# Interface variants of a minibinder against an Sm domain protein

The target was an Sm domain-containing protein from the TACK group of archaea, and the sequence used may represent a single domain of it.

Target sequence: MSEDGIASQLLQESVGKIVLVKLKGRRSVKGKIKGFDKQMNIVITEATEVIEQQSNNNDNSEKGKGQEQETQVGDALIRGDNVITIAVL

The binding site combined the target's N-terminal helix with its C-terminal strand and neighbouring parts of the sheet. The binder was a 94-residue miniprotein that met this surface with its second helix, three strands and a loop near its C-terminus.

Starting binder sequence: SREFRRTLEELASLIKEGKSALTVYEKIDRVWDLIESPEELEEFIRRLERVAEELGPENENFQITRDPPGFAVIQYRDEKGNPIIVFINLNKLN

Computed backbone of the complex, before any changes:
């Protein structure tokens, strides 16, 4: 996000709010956006990383394999080249 | 794919009906997981652009904007006033 457009304005207004950032590799980070730059490098505080698996393995049943794995990561710097979507919750 | 299109039409209906922000977000997320090609990504964005056109210029509860180039921003507010904003990089798929 290298220009002063609507996306930049709205993202700046979202600093301090909870966001869910989807990343390459079916990974997500949820936390409070602290800041970002023109390359969409993003600092998230109080971050939780979630790794989601496709659910076509069905079944697993009680194995719970591949459902989700959540990890508290504290503060995270997310490189902009890995960002796919950002949802302000 | 057939599931992608069906789910996308369900999303379109939920937006037009003013359903809760959480319900709409969950459907957006499901549609996103079904996208398998750049063509389906473009179809997703264009379908939502059509929803905005169908709702008309007076509707302030749903907007989709391509700005800056390479990005789309979905802004939705449900009947209770709850907002959600989704920023999408159009050059990336899962």
């Amino acid at each position: 996000m290298s220009e002063d457009g609507i996306a930049s304005q709205l993202l700046q207004e979202s600093v301090g709010k909870i966001v869910l950032v989807k990343l390459k590799g079916r990974r997500s980070v949820k936390g409070k956006i602290k800041g970002f730059d023109k390359q969409m490098n993003i600092v998230i505080t109080e971050a939780t990383e979630v790794i989601e698996q496709q659910s076509n393995n069905n079944d697993n049943s009680e194995k719970g394999k591949g459902q989700e794995q959540e990890t508290q990561v504290g503060d995270a710097l997310i490189r902009g080249d890995n960002v796919i979507t950002i949802a302000v919750l | 794919s057939r599931e992608f299109r069906r789910t996308l039409e369900e999303l379109a209906s939920l937006i037009k009906e003013g359903k809760s922000a959480l319900t709409v977000y969950e459907k957006i997320d499901r549609v996103w997981d079904l996208i398998e090609s750049p063509e389906e990504l473009e179809e997703f964005i264009r379908r939502l652009e059509r929803v905005a056109e169908e709702l008309g210029p007076e509707n302030e509860n749903f907007q989709i904007t391509r700005d800056p180039p390479g990005f789309a921003v979905i802004q939705y507010r449900d009947e209770k006033g709850n907002p959600i904003i989704v920023f999408i990089n159009l050059n990336k798929l899962n």

In the starting design, the binder's third strand paired with the target through backbone hydrogen bonds to target I86 and V88. All structures and outcomes described here were predicted computationally, and none came from an experiment. Each design was compared with the parent sequence, meaning the best sequence up to that point.

## The binder's sheet and the target's N-terminal helix

The first design carried D67N. Binder D67, in the first strand, lay against target G5 and I6 and hydrogen-bonded to the backbone of I6 and A7. The change was predicted to be neutral and was not retained. Asparagine touched all three residues and still bonded to the backbone of I6 and A7, which suggested that the negative charge was dispensable.

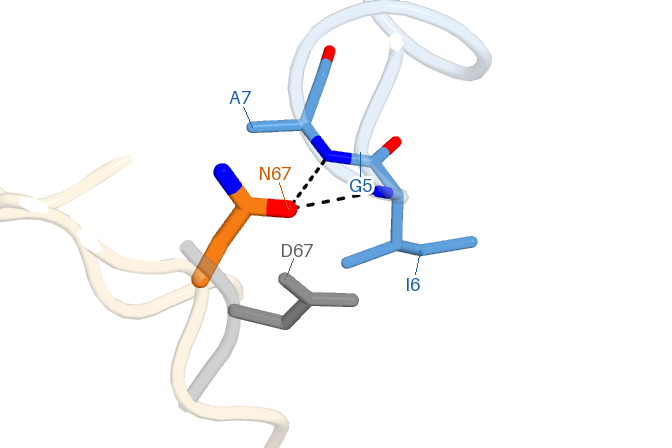
D67N beside target G5, I6 and A7, with the old side chain in gray, the new one in orange and target residues in blue. Throughout, dashed lines are the polar contacts of just the one model drawn; the text goes by what most predictions agree on, which may be fewer bonds.

F87M altered a third-strand residue whose ring sat among target A7, L10, L11 and I86 and whose backbone paired with I86. Predicted binding was essentially unchanged, and F87 stayed. Methionine kept the backbone bond and the helix contacts but no longer packed against I86. Its flexible, nonpolar chain probably filled enough of the same space.

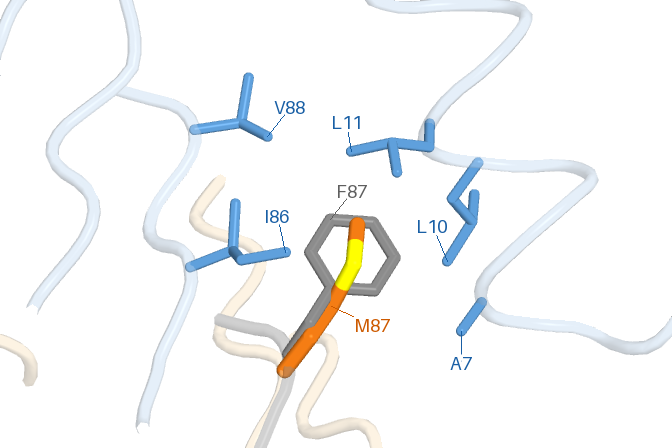
F87M with target A7, L10, L11, I86 and V88.

F87E placed an acid where the phenylalanine had met those same nonpolar residues. It was predicted to be tolerated, though it was not adopted. Glutamate touched target A7, hydrogen-bonded to the backbone of L11 and preserved the pairing with I86. Binder D33 also gained a salt bridge to target K22, so new polar interactions may have offset the lost packing.

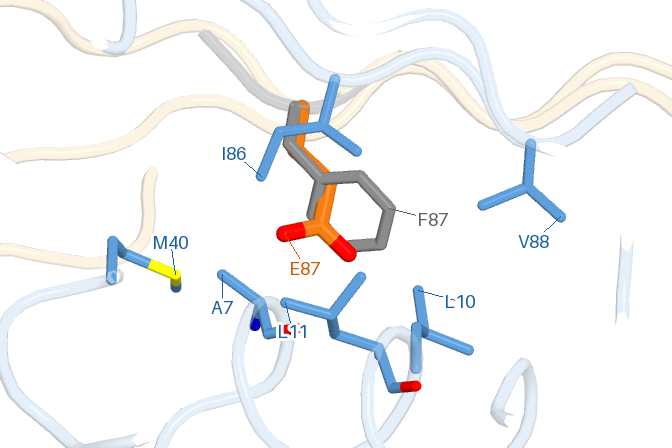
F87E among target A7, L10, L11, M40 and I86.

F87Q exchanged the ring lying between the target's helix and I86 for an uncharged amide. This design was predicted to bind worse and was set aside. It could not be placed reliably on the target, leaving its contacts unknown. Burying a polar group can be costly, but that alone did not explain why glutamine fared worse than the similarly shaped glutamate.

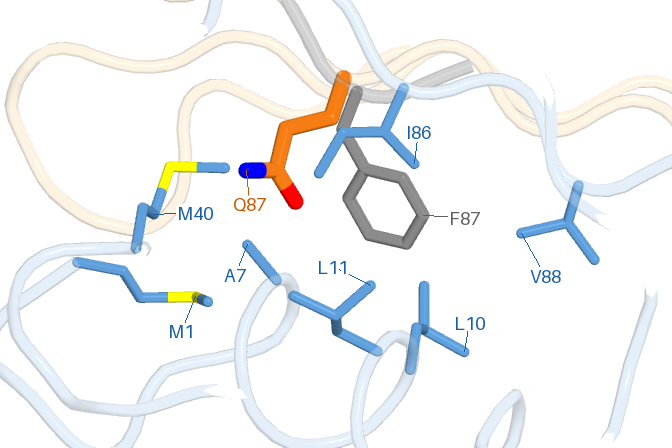
F87Q superimposed on the parent's pose, near target A7, L10, L11, M40 and I86.

I85V removed a methyl group from a third-strand residue that both touched target V88 and paired with its backbone. The change was predicted to be neutral, and the parent sequence stood. Valine maintained both interactions, presumably because it shares isoleucine's nonpolar, beta-branched character, which suits a strand.

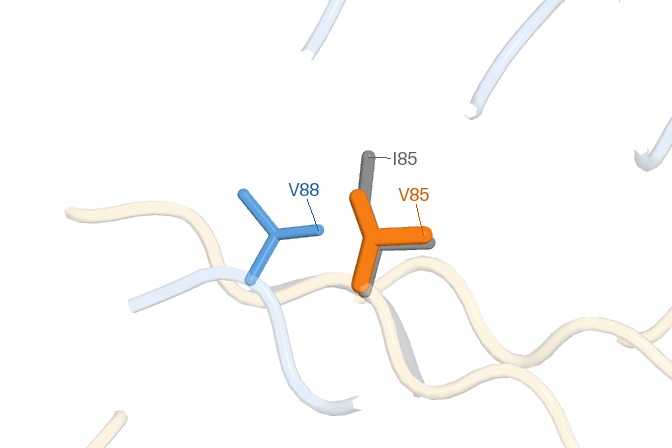
I85V next to target V88.

With F87L, an aliphatic side chain replaced the ring that contacted target A7, L10, L11 and I86. Leucine was predicted to be tolerated but was not carried forward. It held on to A7, L11 and the backbone bond with I86. Binder I85 picked up the contact with target L10, possibly compensating for the smaller residue.

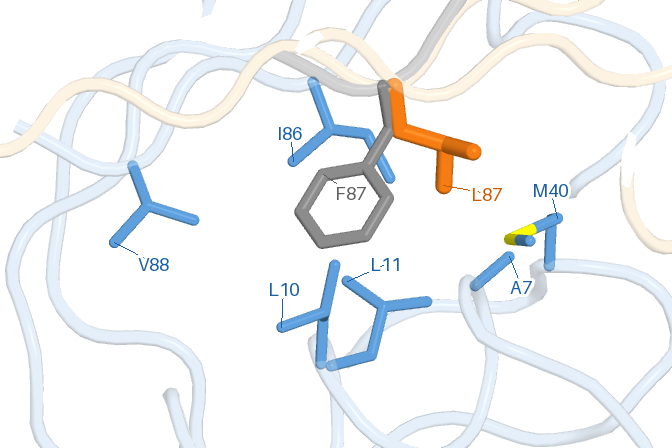
F87L shown with target A7, L10, L11, M40 and I86.

F87R introduced a long, positively charged side chain in place of the same ring and its nonpolar contacts. It was predicted to be strongly deleterious and was discarded. No dependable bound arrangement emerged. The bulky guanidinium group may have been hard to fit or to keep solvated between the target's helix and strand.

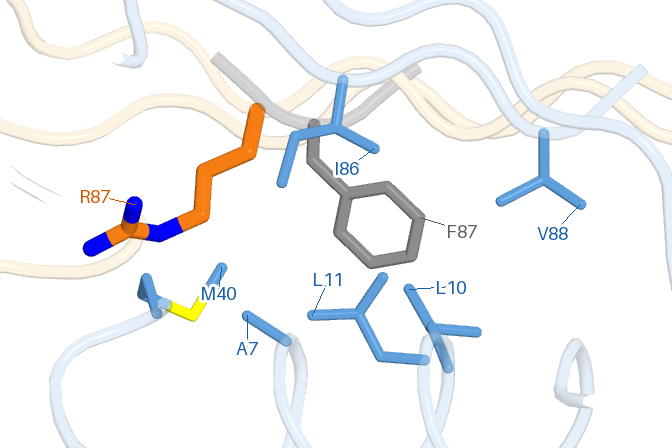
F87R in the vicinity of target A7, L10, L11, M40 and I86.

In the binder's second strand, Q75R replaced a glutamine that rested against target L10. The change was predicted to impair binding, so Q75 remained. The modelled complex was too uncertain to interpret, and a poor fit of the larger, charged arginine beside the leucine was only one possible cause.

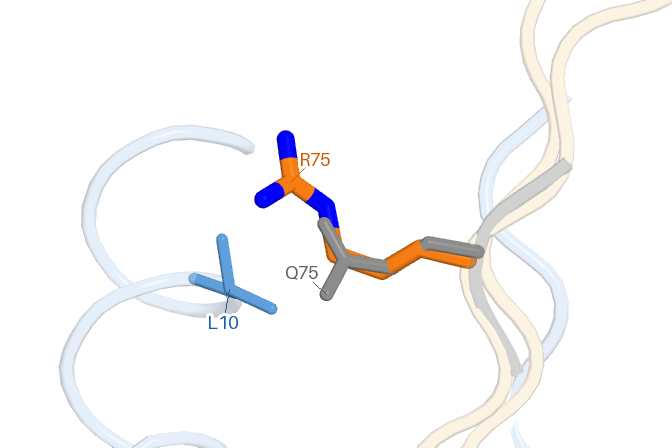
Q75R beside target L10.

## The loops flanking the sheet

K92F changed the loop near the binder's C-terminus. The lysine touched target D81 and hydrogen-bonded to the backbone of G80 and D81, while lying close to the like charge of target K24. The change was predicted to be beneficial, and this design became the parent sequence. Phenylalanine gave up those bonds and settled against target I84, and binder D33 formed a salt bridge with target K22. Relief of charge repulsion and new nonpolar packing could both have contributed.

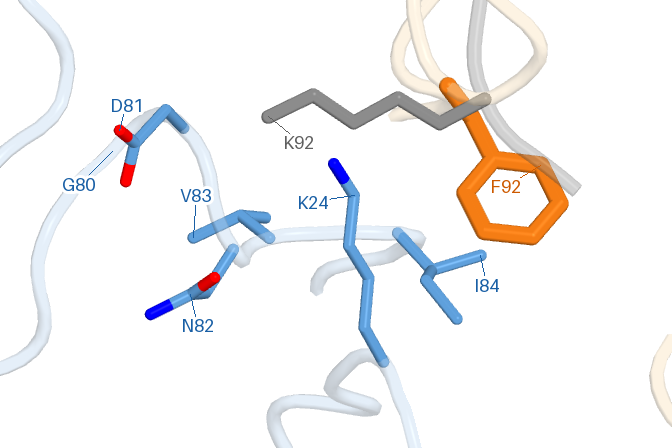
K92F with target K24 and the stretch from G80 to I84.

P69S replaced a proline, in the loop between the binder's first two strands, that had no consistent contact with the target. Predicted binding was improved, and P69S joined K92F in the parent sequence. Serine only grazed target A7, but contacts shifted elsewhere. Binder F71 reached target V83, binder V73 moved from target L10 to I6, and binder Y25 moved from target L20 to L89. The effect was probably indirect, with a less constrained loop letting the binder seat itself differently.

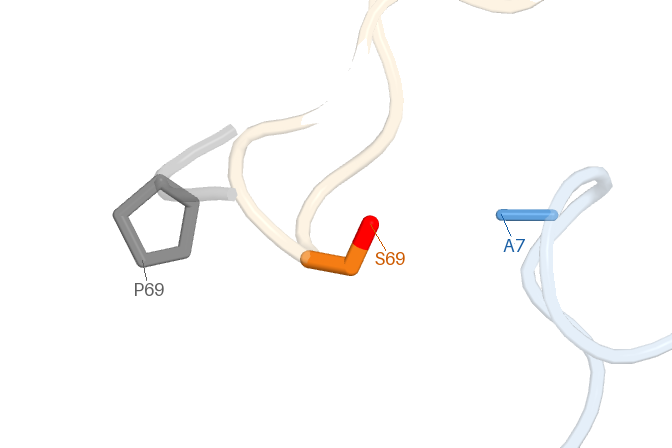
P69S near target A7, with the earlier binder superimposed on the new pose.

## The paired strands and the start of the target helix

I85N put a polar amide at a binder position that now touched target L10 as well as V88. The design was predicted to bind worse and was dropped. Asparagine preserved the backbone bond to V88 but lost the packing against both residues. Taken with the tolerated valine, this suggested that strand pairing here needed support from a nonpolar side chain.

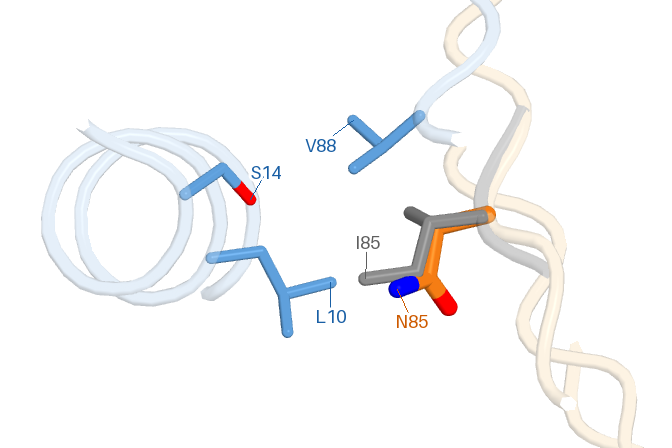
I85N with target L10, S14 and V88.

D67V replaced the binder aspartate that, in this parent, lay against target G5, I6 and A7 and bonded to the backbone of the latter two. It was predicted to be severely damaging, and D67 was kept. Valine touched only A7 and made neither hydrogen bond, while binder T65 and V73 both lost contact with target I6. Backbone NH groups at the start of a helix lack partners within it. Aspartate and asparagine could probably cap them, whereas valine had no side-chain acceptor to offer.

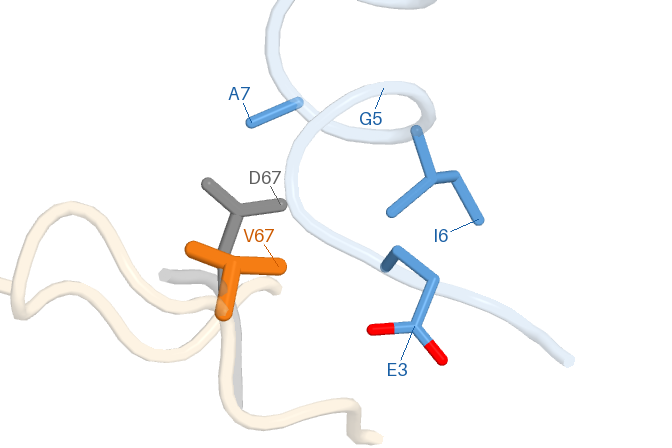
D67V alongside target E3, G5, I6 and A7.

F87V put a short, branched residue in place of the binder ring contacting target A7, L10, L11 and I86. Predicted binding was greatly reduced, and the change was rejected. Valine retained the backbone pairing and all of that packing except L10. It may have been too short to fill the space, but leucine had also lost L10 without penalty in an earlier parent, so the contacts did not explain the size of the drop.

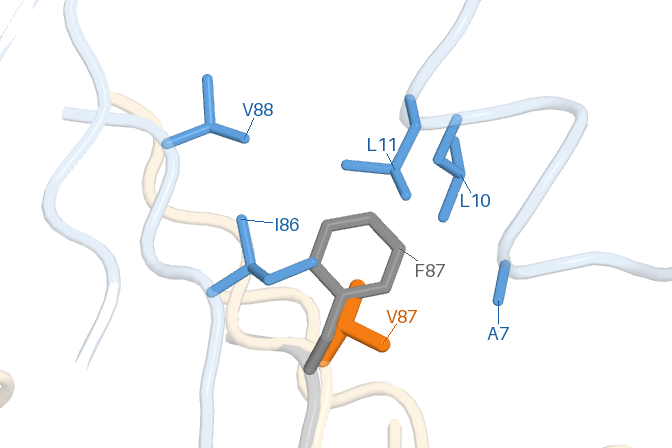
F87V among target A7, L10, L11, I86 and V88.

## An outlying loop and the second strand

E58G removed the side chain of a binder loop residue that made no lasting contact with the target. The change was predicted to be neutral and was not taken up. Glycine made no such contact either, and the position seemed too remote for its charge or flexibility to matter much.

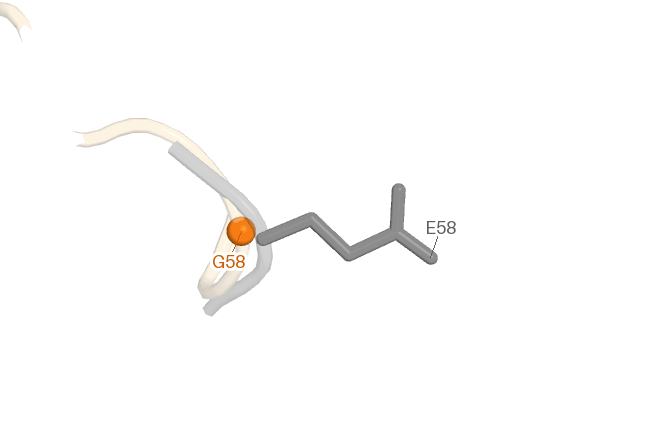
E58G in its binder loop, with no target residue near enough to be shown.

F71W enlarged a second-strand aromatic residue that lay against target M40 and V83. It was predicted to be tolerated, leaving the parent sequence as it was. Tryptophan touched the same residues, so there appeared to be room for the larger ring but no additional partner for it.

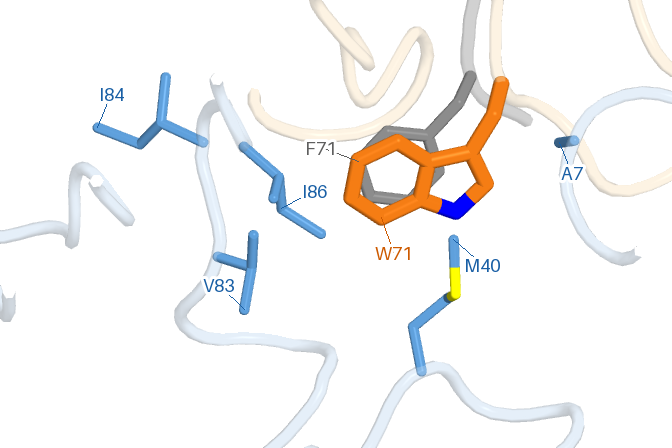
F71W with target A7, M40, V83, I84 and I86.

## Along the target's C-terminal strand

W32V substituted a much smaller residue for a tryptophan in the binder's second helix that contacted target I84 and T85. This design was predicted to bind far better and became the parent sequence, now carrying W32V/P69S/K92F. Valine touched only T85, and no contact was gained elsewhere, so the contacts did not account for the improvement. One possibility was that the bulky indole had crowded the interface and kept the helix from sitting comfortably against the target strand.

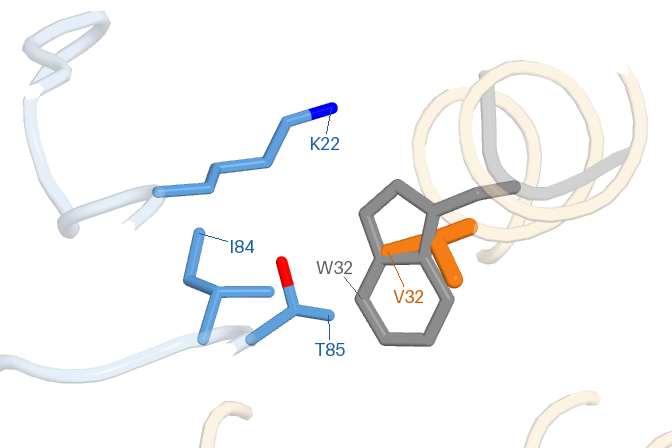
W32V facing target K22, I84 and T85.

F92W enlarged the binder loop residue that rested on target I84. Predicted binding was about unchanged, and F92 stayed. Tryptophan kept that contact and also reached target K24. Either aromatic ring seemed sufficient to cover the isoleucine without placing a positive charge near K24.

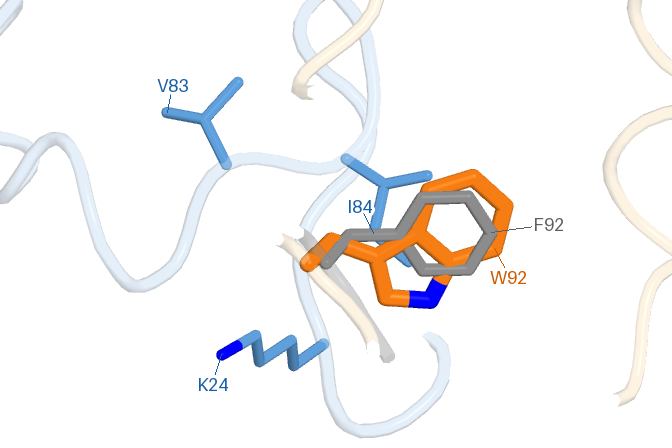
F92W near target K24, V83 and I84.

I84V shortened the binder's own I84, a third-strand residue in contact with target L89. The change was predicted to be neutral and was not retained. Valine still touched L89, and binder V86 gained a contact with target T85. The extra methyl group of isoleucine apparently contributed little.

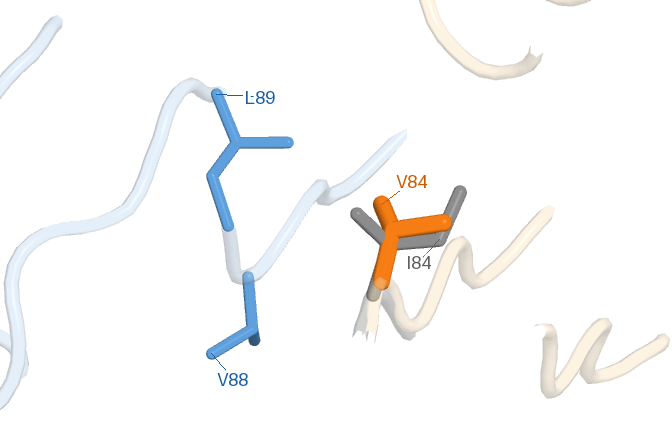
Binder I84V beside target V88 and L89.

## The interface as a whole

The best design overall was W32V/P69S/K92F. It was predicted to bind far better than the starting sequence, and its interface was modelled with confidence.

Final binder sequence: SREFRRTLEELASLIKEGKSALTVYEKIDRVVDLIESPEELEEFIRRLERVAEELGPENENFQITRDPSGFAVIQYRDEKGNPIIVFINLNFLN

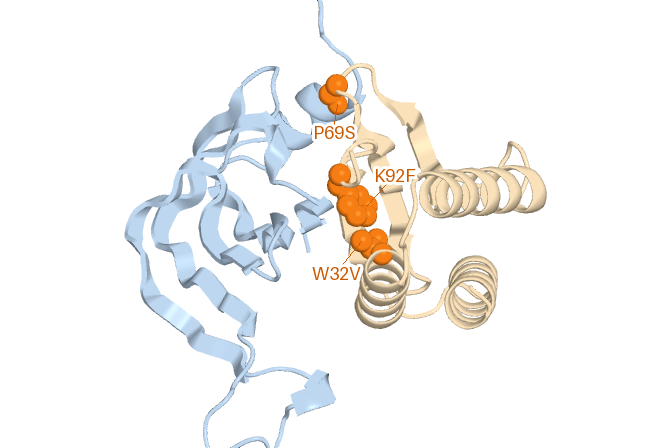
The final complex, with the target in pale blue, the binder in pale orange and the side chains changed by W32V/P69S/K92F as orange spheres.

The predictions favored a binder that paired its third strand with the backbone of target I84, I86 and V88 and supported that pairing with nonpolar side chains. Isoleucine or valine served at binder positions 84 and 85. Phenylalanine at binder position 87 bridged the target's helix and strand, with methionine, leucine and, less intuitively, glutamate tolerated in its place. At the start of the target helix, the preferred residue for binder position 67 was a hydrogen-bond acceptor, either aspartate or asparagine.

Around this core, the predictions favored aromatic residues at binder positions 71 and 92, serine over proline at 69, and especially valine over tryptophan at 32. In the final model, binder D29 and D33 also formed salt bridges with target K22, and binder Y25 covered target L20, A87 and L89, although those binder positions were never varied.

The binder residues to avoid, as judged by predicted binding, were above all arginine or valine at 87, valine at 67 and tryptophan at 32. Smaller but clear penalties came with glutamine at 87, asparagine at 85, arginine at 75, proline at 69 and lysine at 92, next to target K24.